Engineer: The target is an OmpA-like domain-containing protein from Flavobacteriaceae: MIQVTQGDDLAKVFKIENIYFDFDKSNIRYDASVQLAKILEVMQEYPKMKIDVRSHTDSRGSDSYNMALSDRRVKSTIKWLIANGVSADRLTGRGYGESQLTNHCSNGVDCSKEEHQANRRSEFIIVSME

The starting antibody Fv, numbered sequentially along each chain, is: VH: QVQLVESGGGLVKPGGSLRLSCVSSGFTFNPPRMSWVRQAPGGGLEWVANIYLTPSLNYYVDSVKGRFTSSRDNTKNSLFLQLNSLRAEDTGIYYCTRLLLFSSNWGQGTLVTVSS VL: DVVLTQSPLSLPVILGQPASISCRSSQSINESNVLNSLNWFQQRPGQSPRRLIYKISNRDSGVPERFSGSGSGTDFTLEISRVEAEDVGIYYCMQREGLEFTFGQGTKVEIK

The predicted pose of the binder on its target:
Amino acid sequence: MIQVTQGDDLAKVFKIENIYFDFDKSNIRYDASVQLAKILEVMQEYPKMKIDVRSHTDSRGSDSYNMALSDRRVKSTIKWLIANGVSADRLTGRGYGESQLTNHCSNGVDCSKEEHQANRRSEFIIVSME
Amino acid sequence: QVQLVESGGGLVKPGGSLRLSCVSSGFTFNPPRMSWVRQAPGGGLEWVANIYLTPSLNYYVDSVKGRFTSSRDNTKNSLFLQLNSLRAEDTGIYYCTRLLLFSSNWGQGTLVTVSS
Amino acid sequence: DVVLTQSPLSLPVILGQPASISCRSSQSINESNVLNSLNWFQQRPGQSPRRLIYKISNRDSGVPERFSGSGSGTDFTLEISRVEAEDVGIYYCMQREGLEFTFGQGTKVEIK
């Protein structure tokens, strides 16, 4: 068994790639479903694990727009996981919009496409192993 | 105790078809991926297909693409492999498997013989 | 495309002596990617394959301590420290990568 603890991001621990959405969309693309299938596998191997699903945007756009978009993306992700066999009581989550950037690329800062891309991410945080 | 039981193998002529079944029991919920693996005469193992709950994720080895399709009926704990346009090189024992990081479960296999 | 090459393909062994099987991957296996890993399987005569080793060096449940796996990069080894009669069979390495699983050719282990 791989050692995992509360607070770990499942995707980082298991090297699961980030999931991406089309511009202004929240539907689960094929490439995202490939990565989410790996989340399903891990959750089957740890049958008592509960996770908090989080979605983040870059800083381009209003705070309220990005909060709403990221929240819809989390809901779509949770819905997909439930449809694929994860019990709803194992899943929580919400959007974070641009409130938790990973770099200096806040509103108005001149950053590269790659630096903005780094902020567009989903997280799968372990909240319980019991 | 997880059990996987394959059936549907048999003798068929080249160009023919067969439908293999795999019935599972002992899982607490449907696995996200099941696989088909075949074993040629003489022992070589070859992965054939991965079958997901989301059918668009299903993936096949190149030598069977367009000829084999697999499906699941999770209400009956069943996995199916439709073998079309069979060739002599498809001869072998076909296993359904669950090959996850920490879990490895294999059925007993079902023999497919393609011969004129 | 990943190719796994096993050596030797036929391995006569002496009871109580050590035995070793090599597996070489055509591509380096990233050890930090815990879902993409090198496994070892045993198939005894008349039986279905069973896993012995996952993630390079971890023994599966119920696998005797005489089996050990090691390696990194492209080169991996399965060792049996003291061969027993029940160890006769075919041994396969297997790699999971992306959506594919790849098996080595197999190594047939027989008692001399």

All structures and binding outcomes here are computed predictions, not measurements.

What does H:L100→R + L:N33→E do, with H: and L: marking the heavy and light chains and target residues left unprefixed?

Analyst: Predicted affinity increases, making this the current lead. In CDR-H3, leucine rests against E41, Q44 and E45; arginine gives up E41 but adds a salt bridge to E45 and a hydrogen bond to the Q44 backbone. In CDR-L1, L:E33 trades contact with K15 for a salt bridge to K38. Either charge pairing could contribute.

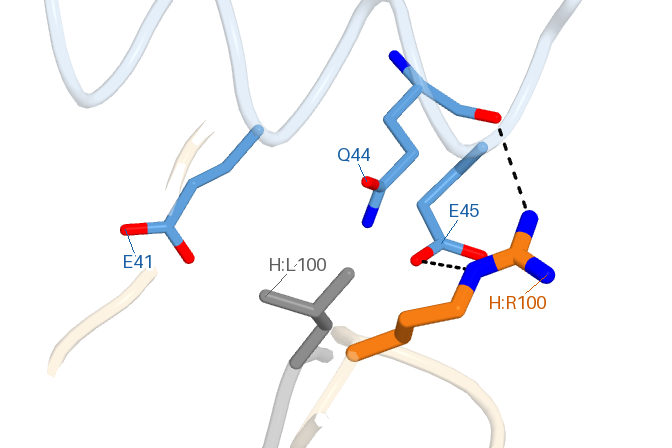
H:L100→R beside E41, Q44 and E45, with the old side chain gray, the new one orange and target residues blue. Throughout, dashed lines are the polar contacts of just the one model drawn; the text goes by what most predictions agree on, which may be fewer bonds.

Engineer: What about L:L35→F?

Analyst: It scores above the current lead and is kept. This CDR-L1 residue retains I16 and K38 and now also reaches E41 and V42. The larger ring probably covers the helix surface more fully.

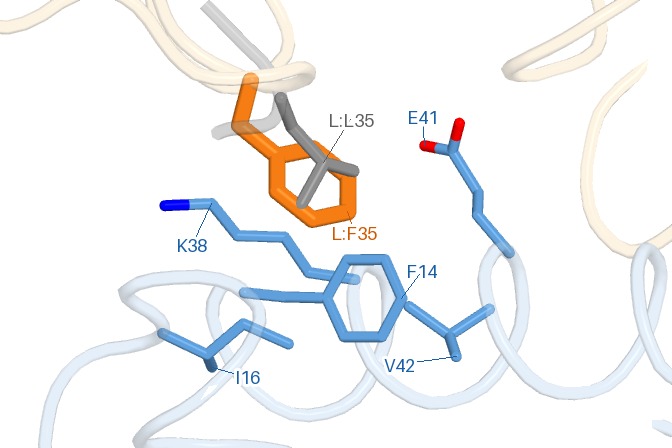
L:L35→F with target I16, K38, E41 and V42.

Engineer: And H:L57→F + L:F35→L?

Analyst: That is expected to be a weaker binder, so it is dropped. In CDR-H2, H:F57 keeps S33 and W80 but loses V34, while L:L35 loses E41 and V42. Undoing the previous round plausibly explains at least part of the decline.

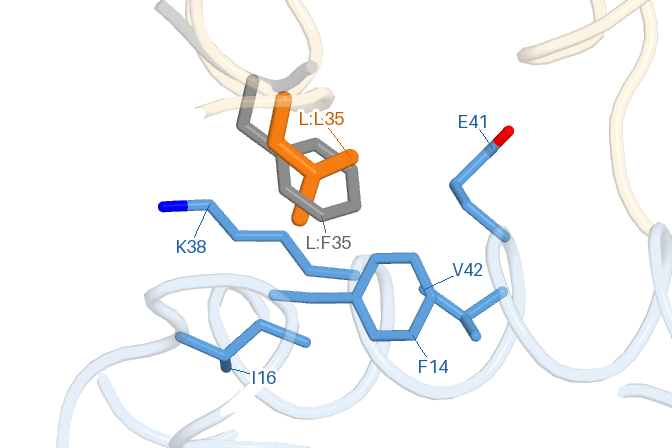
L:F35→L beside target I16, K38, E41 and V42.

Engineer: How does H:T54→V + L:F35→L fare?

Analyst: Predicted affinity decreases sharply, and the current lead stands. H:T54 in CDR-H2 hydrogen-bonds to N84, whereas valine, similar in shape but lacking the hydroxyl, only rests against it. That loss may compound the reduced reach of L:L35.

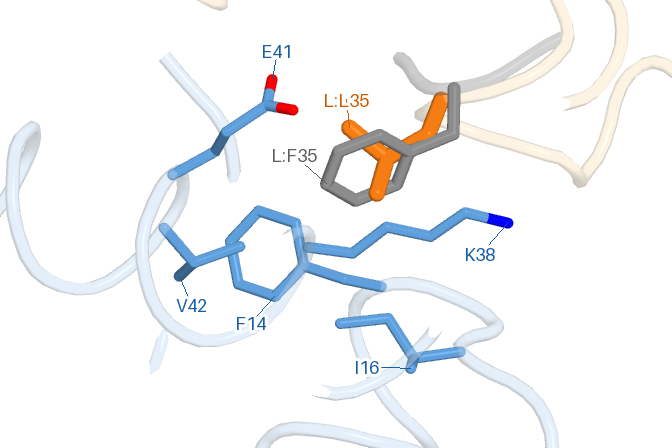
L:F35→L among target F14, I16, K38, E41 and V42.

Engineer: What happens with H:P32→A + H:Y52→W + H:F102→K?

Analyst: It scores below the current lead and is set aside. Alanine loses proline's packing on L40 and E41 and only grazes Q44. H:K102 hydrogen-bonds to Y46 but gives up the ring's packing on M1 and Y46. H:W52 gains contact along A37, L40 and E41, though any benefit is hidden in the combination.

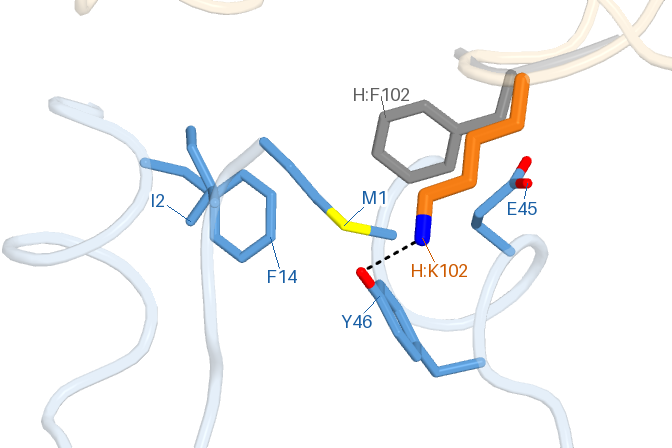
H:F102→K near target M1, I2, E45 and Y46.

Engineer: And H:L53→M + H:S56→V + L:E33→D?

Analyst: Predicted affinity is about unchanged, so none is kept. Methionine adds G85 to its N84 contact, valine settles against Y30, which serine only brushes, and aspartate touches K15 as glutamate does. Meanwhile, L:F35 loses V42. The extra CDR-H2 contact brings no evident net gain.

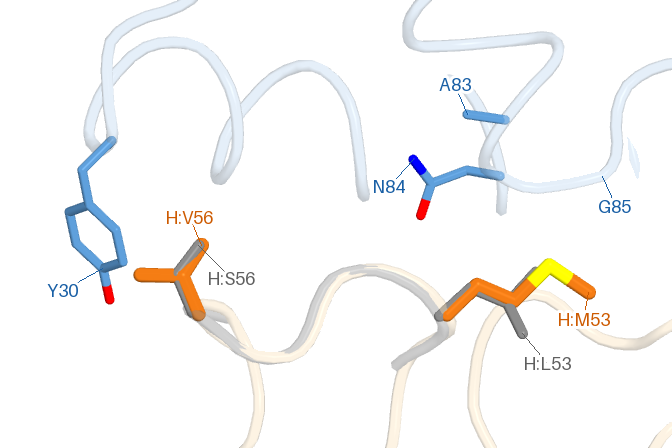
H:L53→M + H:S56→V with target Y30, N84 and G85.

Engineer: What comes of H:P32→E + L:F35→L?

Analyst: Predicted affinity decreases, and both are discarded. Glutamate, like alanine, fails to reproduce the CDR-H1 proline's fit against L40, E41 and Q44, and L:L35 holds only K38. This round cannot separate their costs.

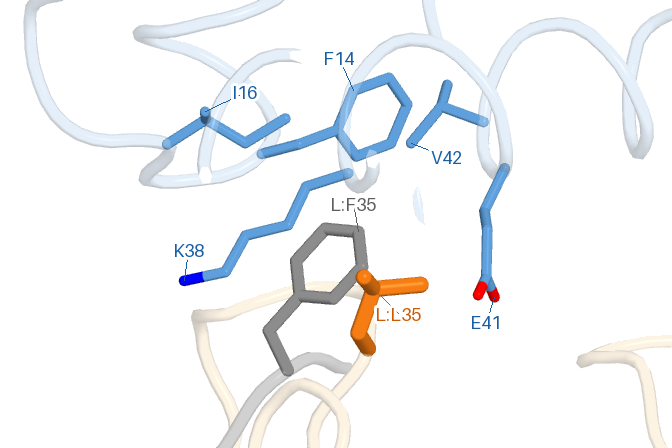
L:F35→L near target I16, K38, E41 and V42.

Engineer: How about L:E33→N + L:V34→I + L:Y54→W?

Analyst: This is expected to be a stronger binder and becomes the current lead. The contacts do not explain why. The restored L:N33 still touches K15, L:I34 skims I2 and F14 as valine does, and framework residue L:W54 exchanges a faint contact with M1 for one with I2.

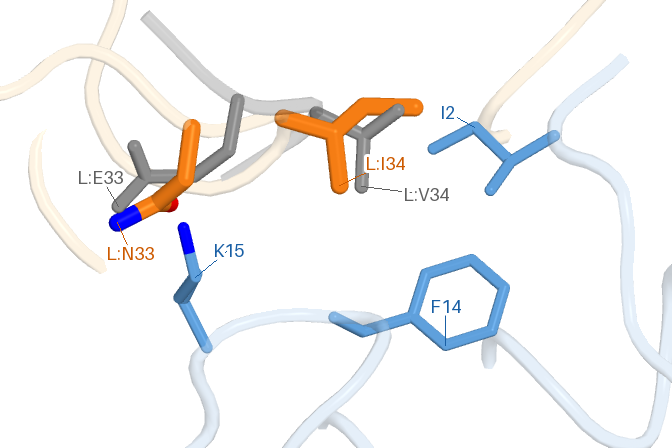
L:E33→N + L:V34→I beside target I2, F14 and K15.

Engineer: What does H:R33→E + H:F102→I + L:L99→Y give?

Analyst: It scores far below the current lead, which stays. The variant cannot be placed reliably, so its contacts are unknown. In the current lead, H:R33 forms a salt bridge with E41, H:F102 lies against M1, I2, E45 and Y46, and L:L99 covers V34 and A37. Repulsion between H:E33 and E41 is one possible cause.

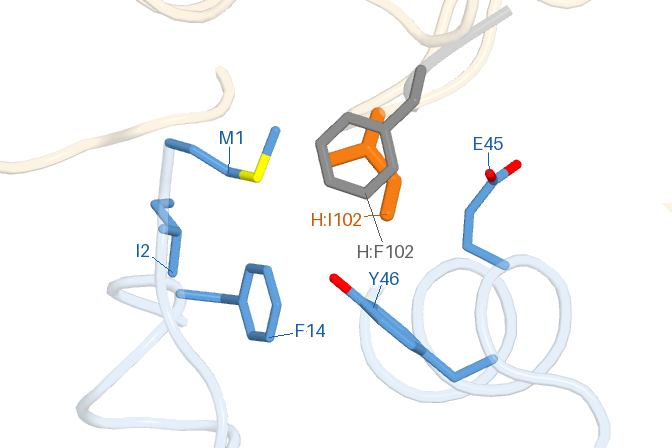
H:F102→I with target M1, I2, E45 and Y46.

Engineer: And L:F35→N alone?

Analyst: A much weaker binder is expected, so phenylalanine stays. Asparagine keeps K38 but loses I16 and E41. As a single replacement, it supports the idea that this site needs a large hydrophobic side chain.

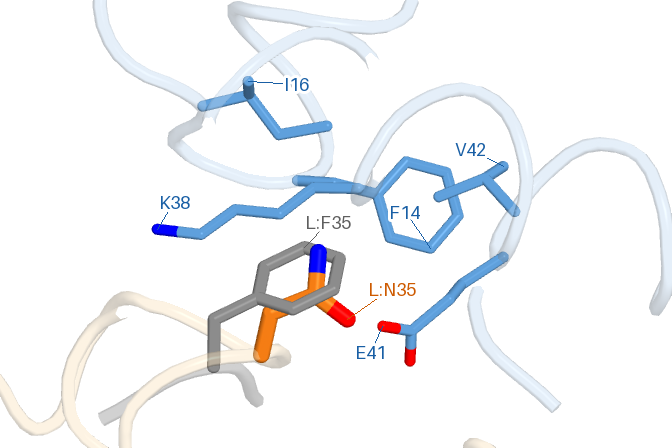
L:F35→N beside target I16, K38 and E41.

Engineer: What about L:F35→E + L:G98→R?

Analyst: Predicted affinity decreases steeply, and neither is kept. Glutamate forms a salt bridge with K38, but loses the packing on I16 and E41 and sits near the like-charged E17. L:R98 finds no stable partner, where glycine just grazes K38. The new charge pair seems a poor substitute for the ring.

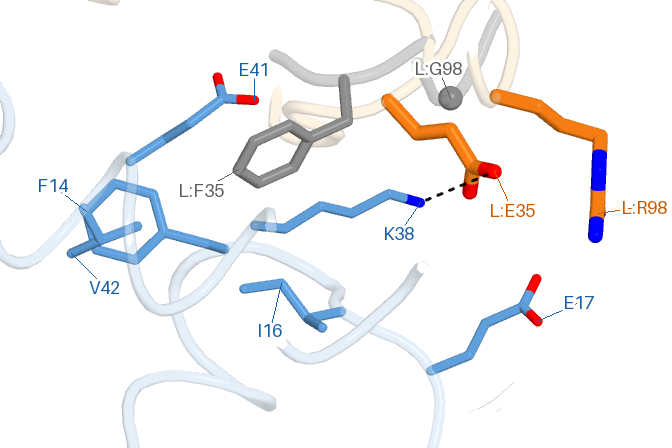
L:F35→E + L:G98→R with target I16, E17, K38 and E41.

Engineer: How does H:L101→I + L:R96→W do?

Analyst: The pair scores below the current lead and is dropped. Isoleucine preserves leucine's contacts with E41, V42 and E45, including the backbone hydrogen bond. In CDR-L3, tryptophan replaces the salt bridge to E41 with simple packing, making it the likelier cause, though it is not tested alone.

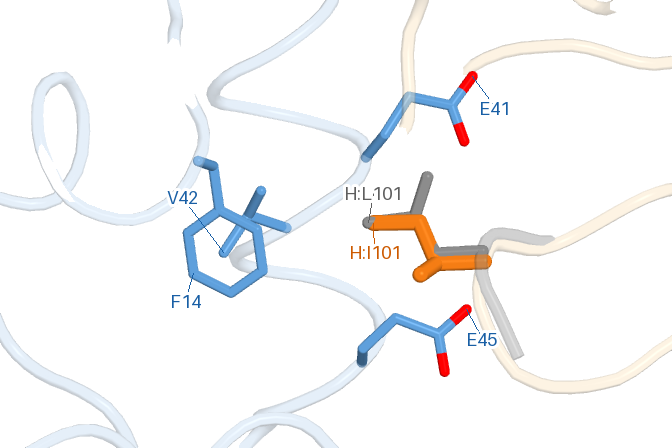
H:L101→I near target E41, V42 and E45.

Engineer: And H:F29→R + H:Y52→D + L:R96→T?

Analyst: That is expected to be a far weaker binder, so the current lead holds. No dependable binding arrangement emerges. The replacements remove a ring lying on Q44, a tyrosine grazing A37 and an arginine paired with E41. Losing that pairing may again matter, but the cause is uncertain.

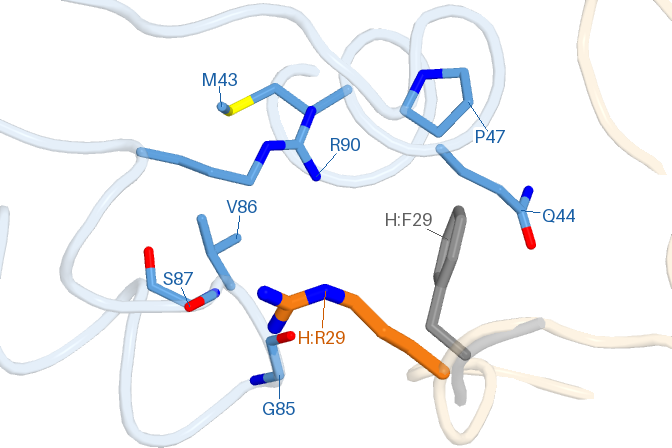
H:F29→R, with the variant laid onto the earlier design's pose, near target Q44, P47 and G85.

Engineer: What follows from H:R100→L + H:F102→R + L:F35→L?

Analyst: Predicted affinity decreases greatly, and the variant is discarded. The binder shifts on the target. H:L100 loses the E45 salt bridge and the Q44 hydrogen bond, H:R102 hydrogen-bonds to E45 but abandons the ring's broad packing, and L:L35 touches V42 instead of E41. All three may contribute.

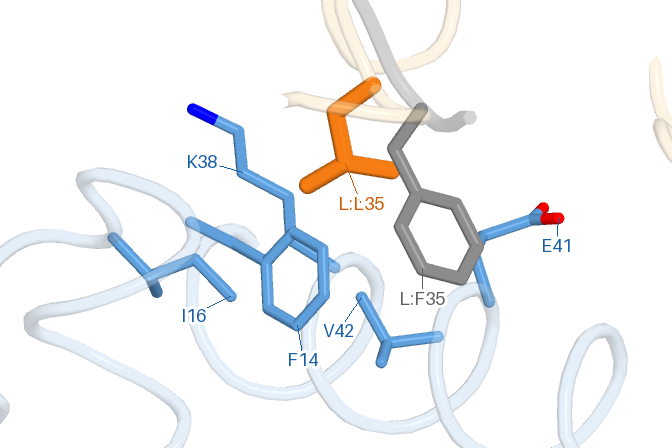
L:F35→L, with the old binder laid onto the new pose, beside target I16, K38, E41 and V42.

Engineer: And H:L53→M by itself?

Analyst: It scores about level with the current lead and is not adopted. Methionine again reaches G85 as well as N84, apparently to little effect.

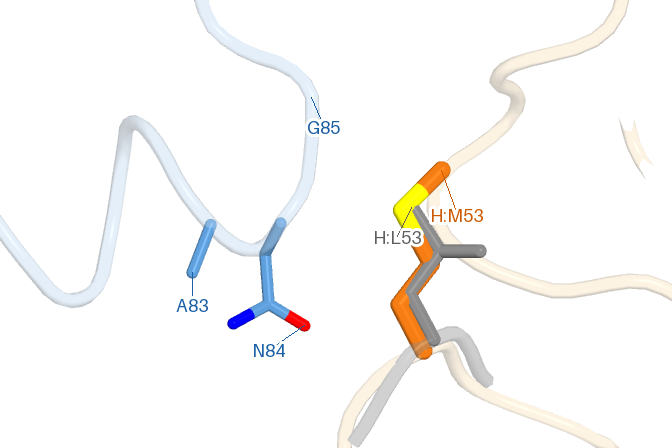
H:L53→M with target A83, N84 and G85.

Engineer: Which design is best overall?

Analyst: The one from round eight, carrying H:L100→R + L:V34→I + L:L35→F + L:Y54→W. It scores far above the start, and its interface is confidently modelled: VH: QVQLVESGGGLVKPGGSLRLSCVSSGFTFNPPRMSWVRQAPGGGLEWVANIYLTPSLNYYVDSVKGRFTSSRDNTKNSLFLQLNSLRAEDTGIYYCTRLRLFSSNWGQGTLVTVSS VL: DVVLTQSPLSLPVILGQPASISCRSSQSINESNIFNSLNWFQQRPGQSPRRLIWKISNRDSGVPERFSGSGSGTDFTLEISRVEAEDVGIYYCMQREGLEFTFGQGTKVEIK

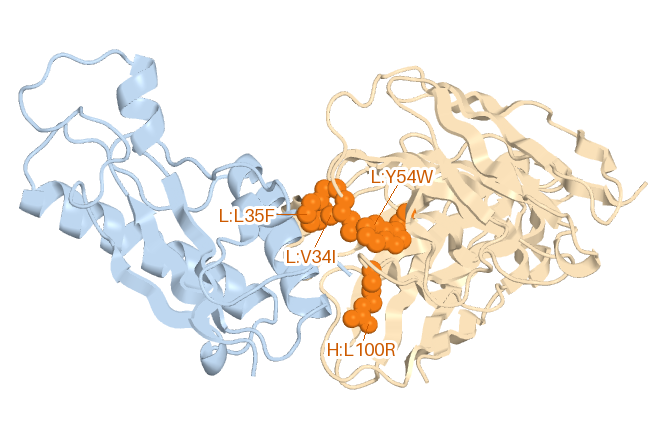
The final complex, with the target pale blue, the binder pale orange and side chains that differ from the start as orange spheres.

Engineer: What does this target want from a binder?

Analyst: The predictions most clearly favor a large hydrophobic ring, L:F35, against I16, K38 and E41. They also favor positive charge facing the helix's glutamates, with H:R33 and L:R96 at E41 and H:R100 at E45. Around these, they prefer aromatic H:F102 against M1, I2 and Y46, compact H:P32 against L40, and hydrogen-bonding H:T54 at N84. All but the L:F35 preference rest on combined replacements.

They argue against smaller or polar substitutes for L:F35, removing those arginines, or trading the interface rings for charged side chains. Simply extending contact around H:L53 brings no predicted gain.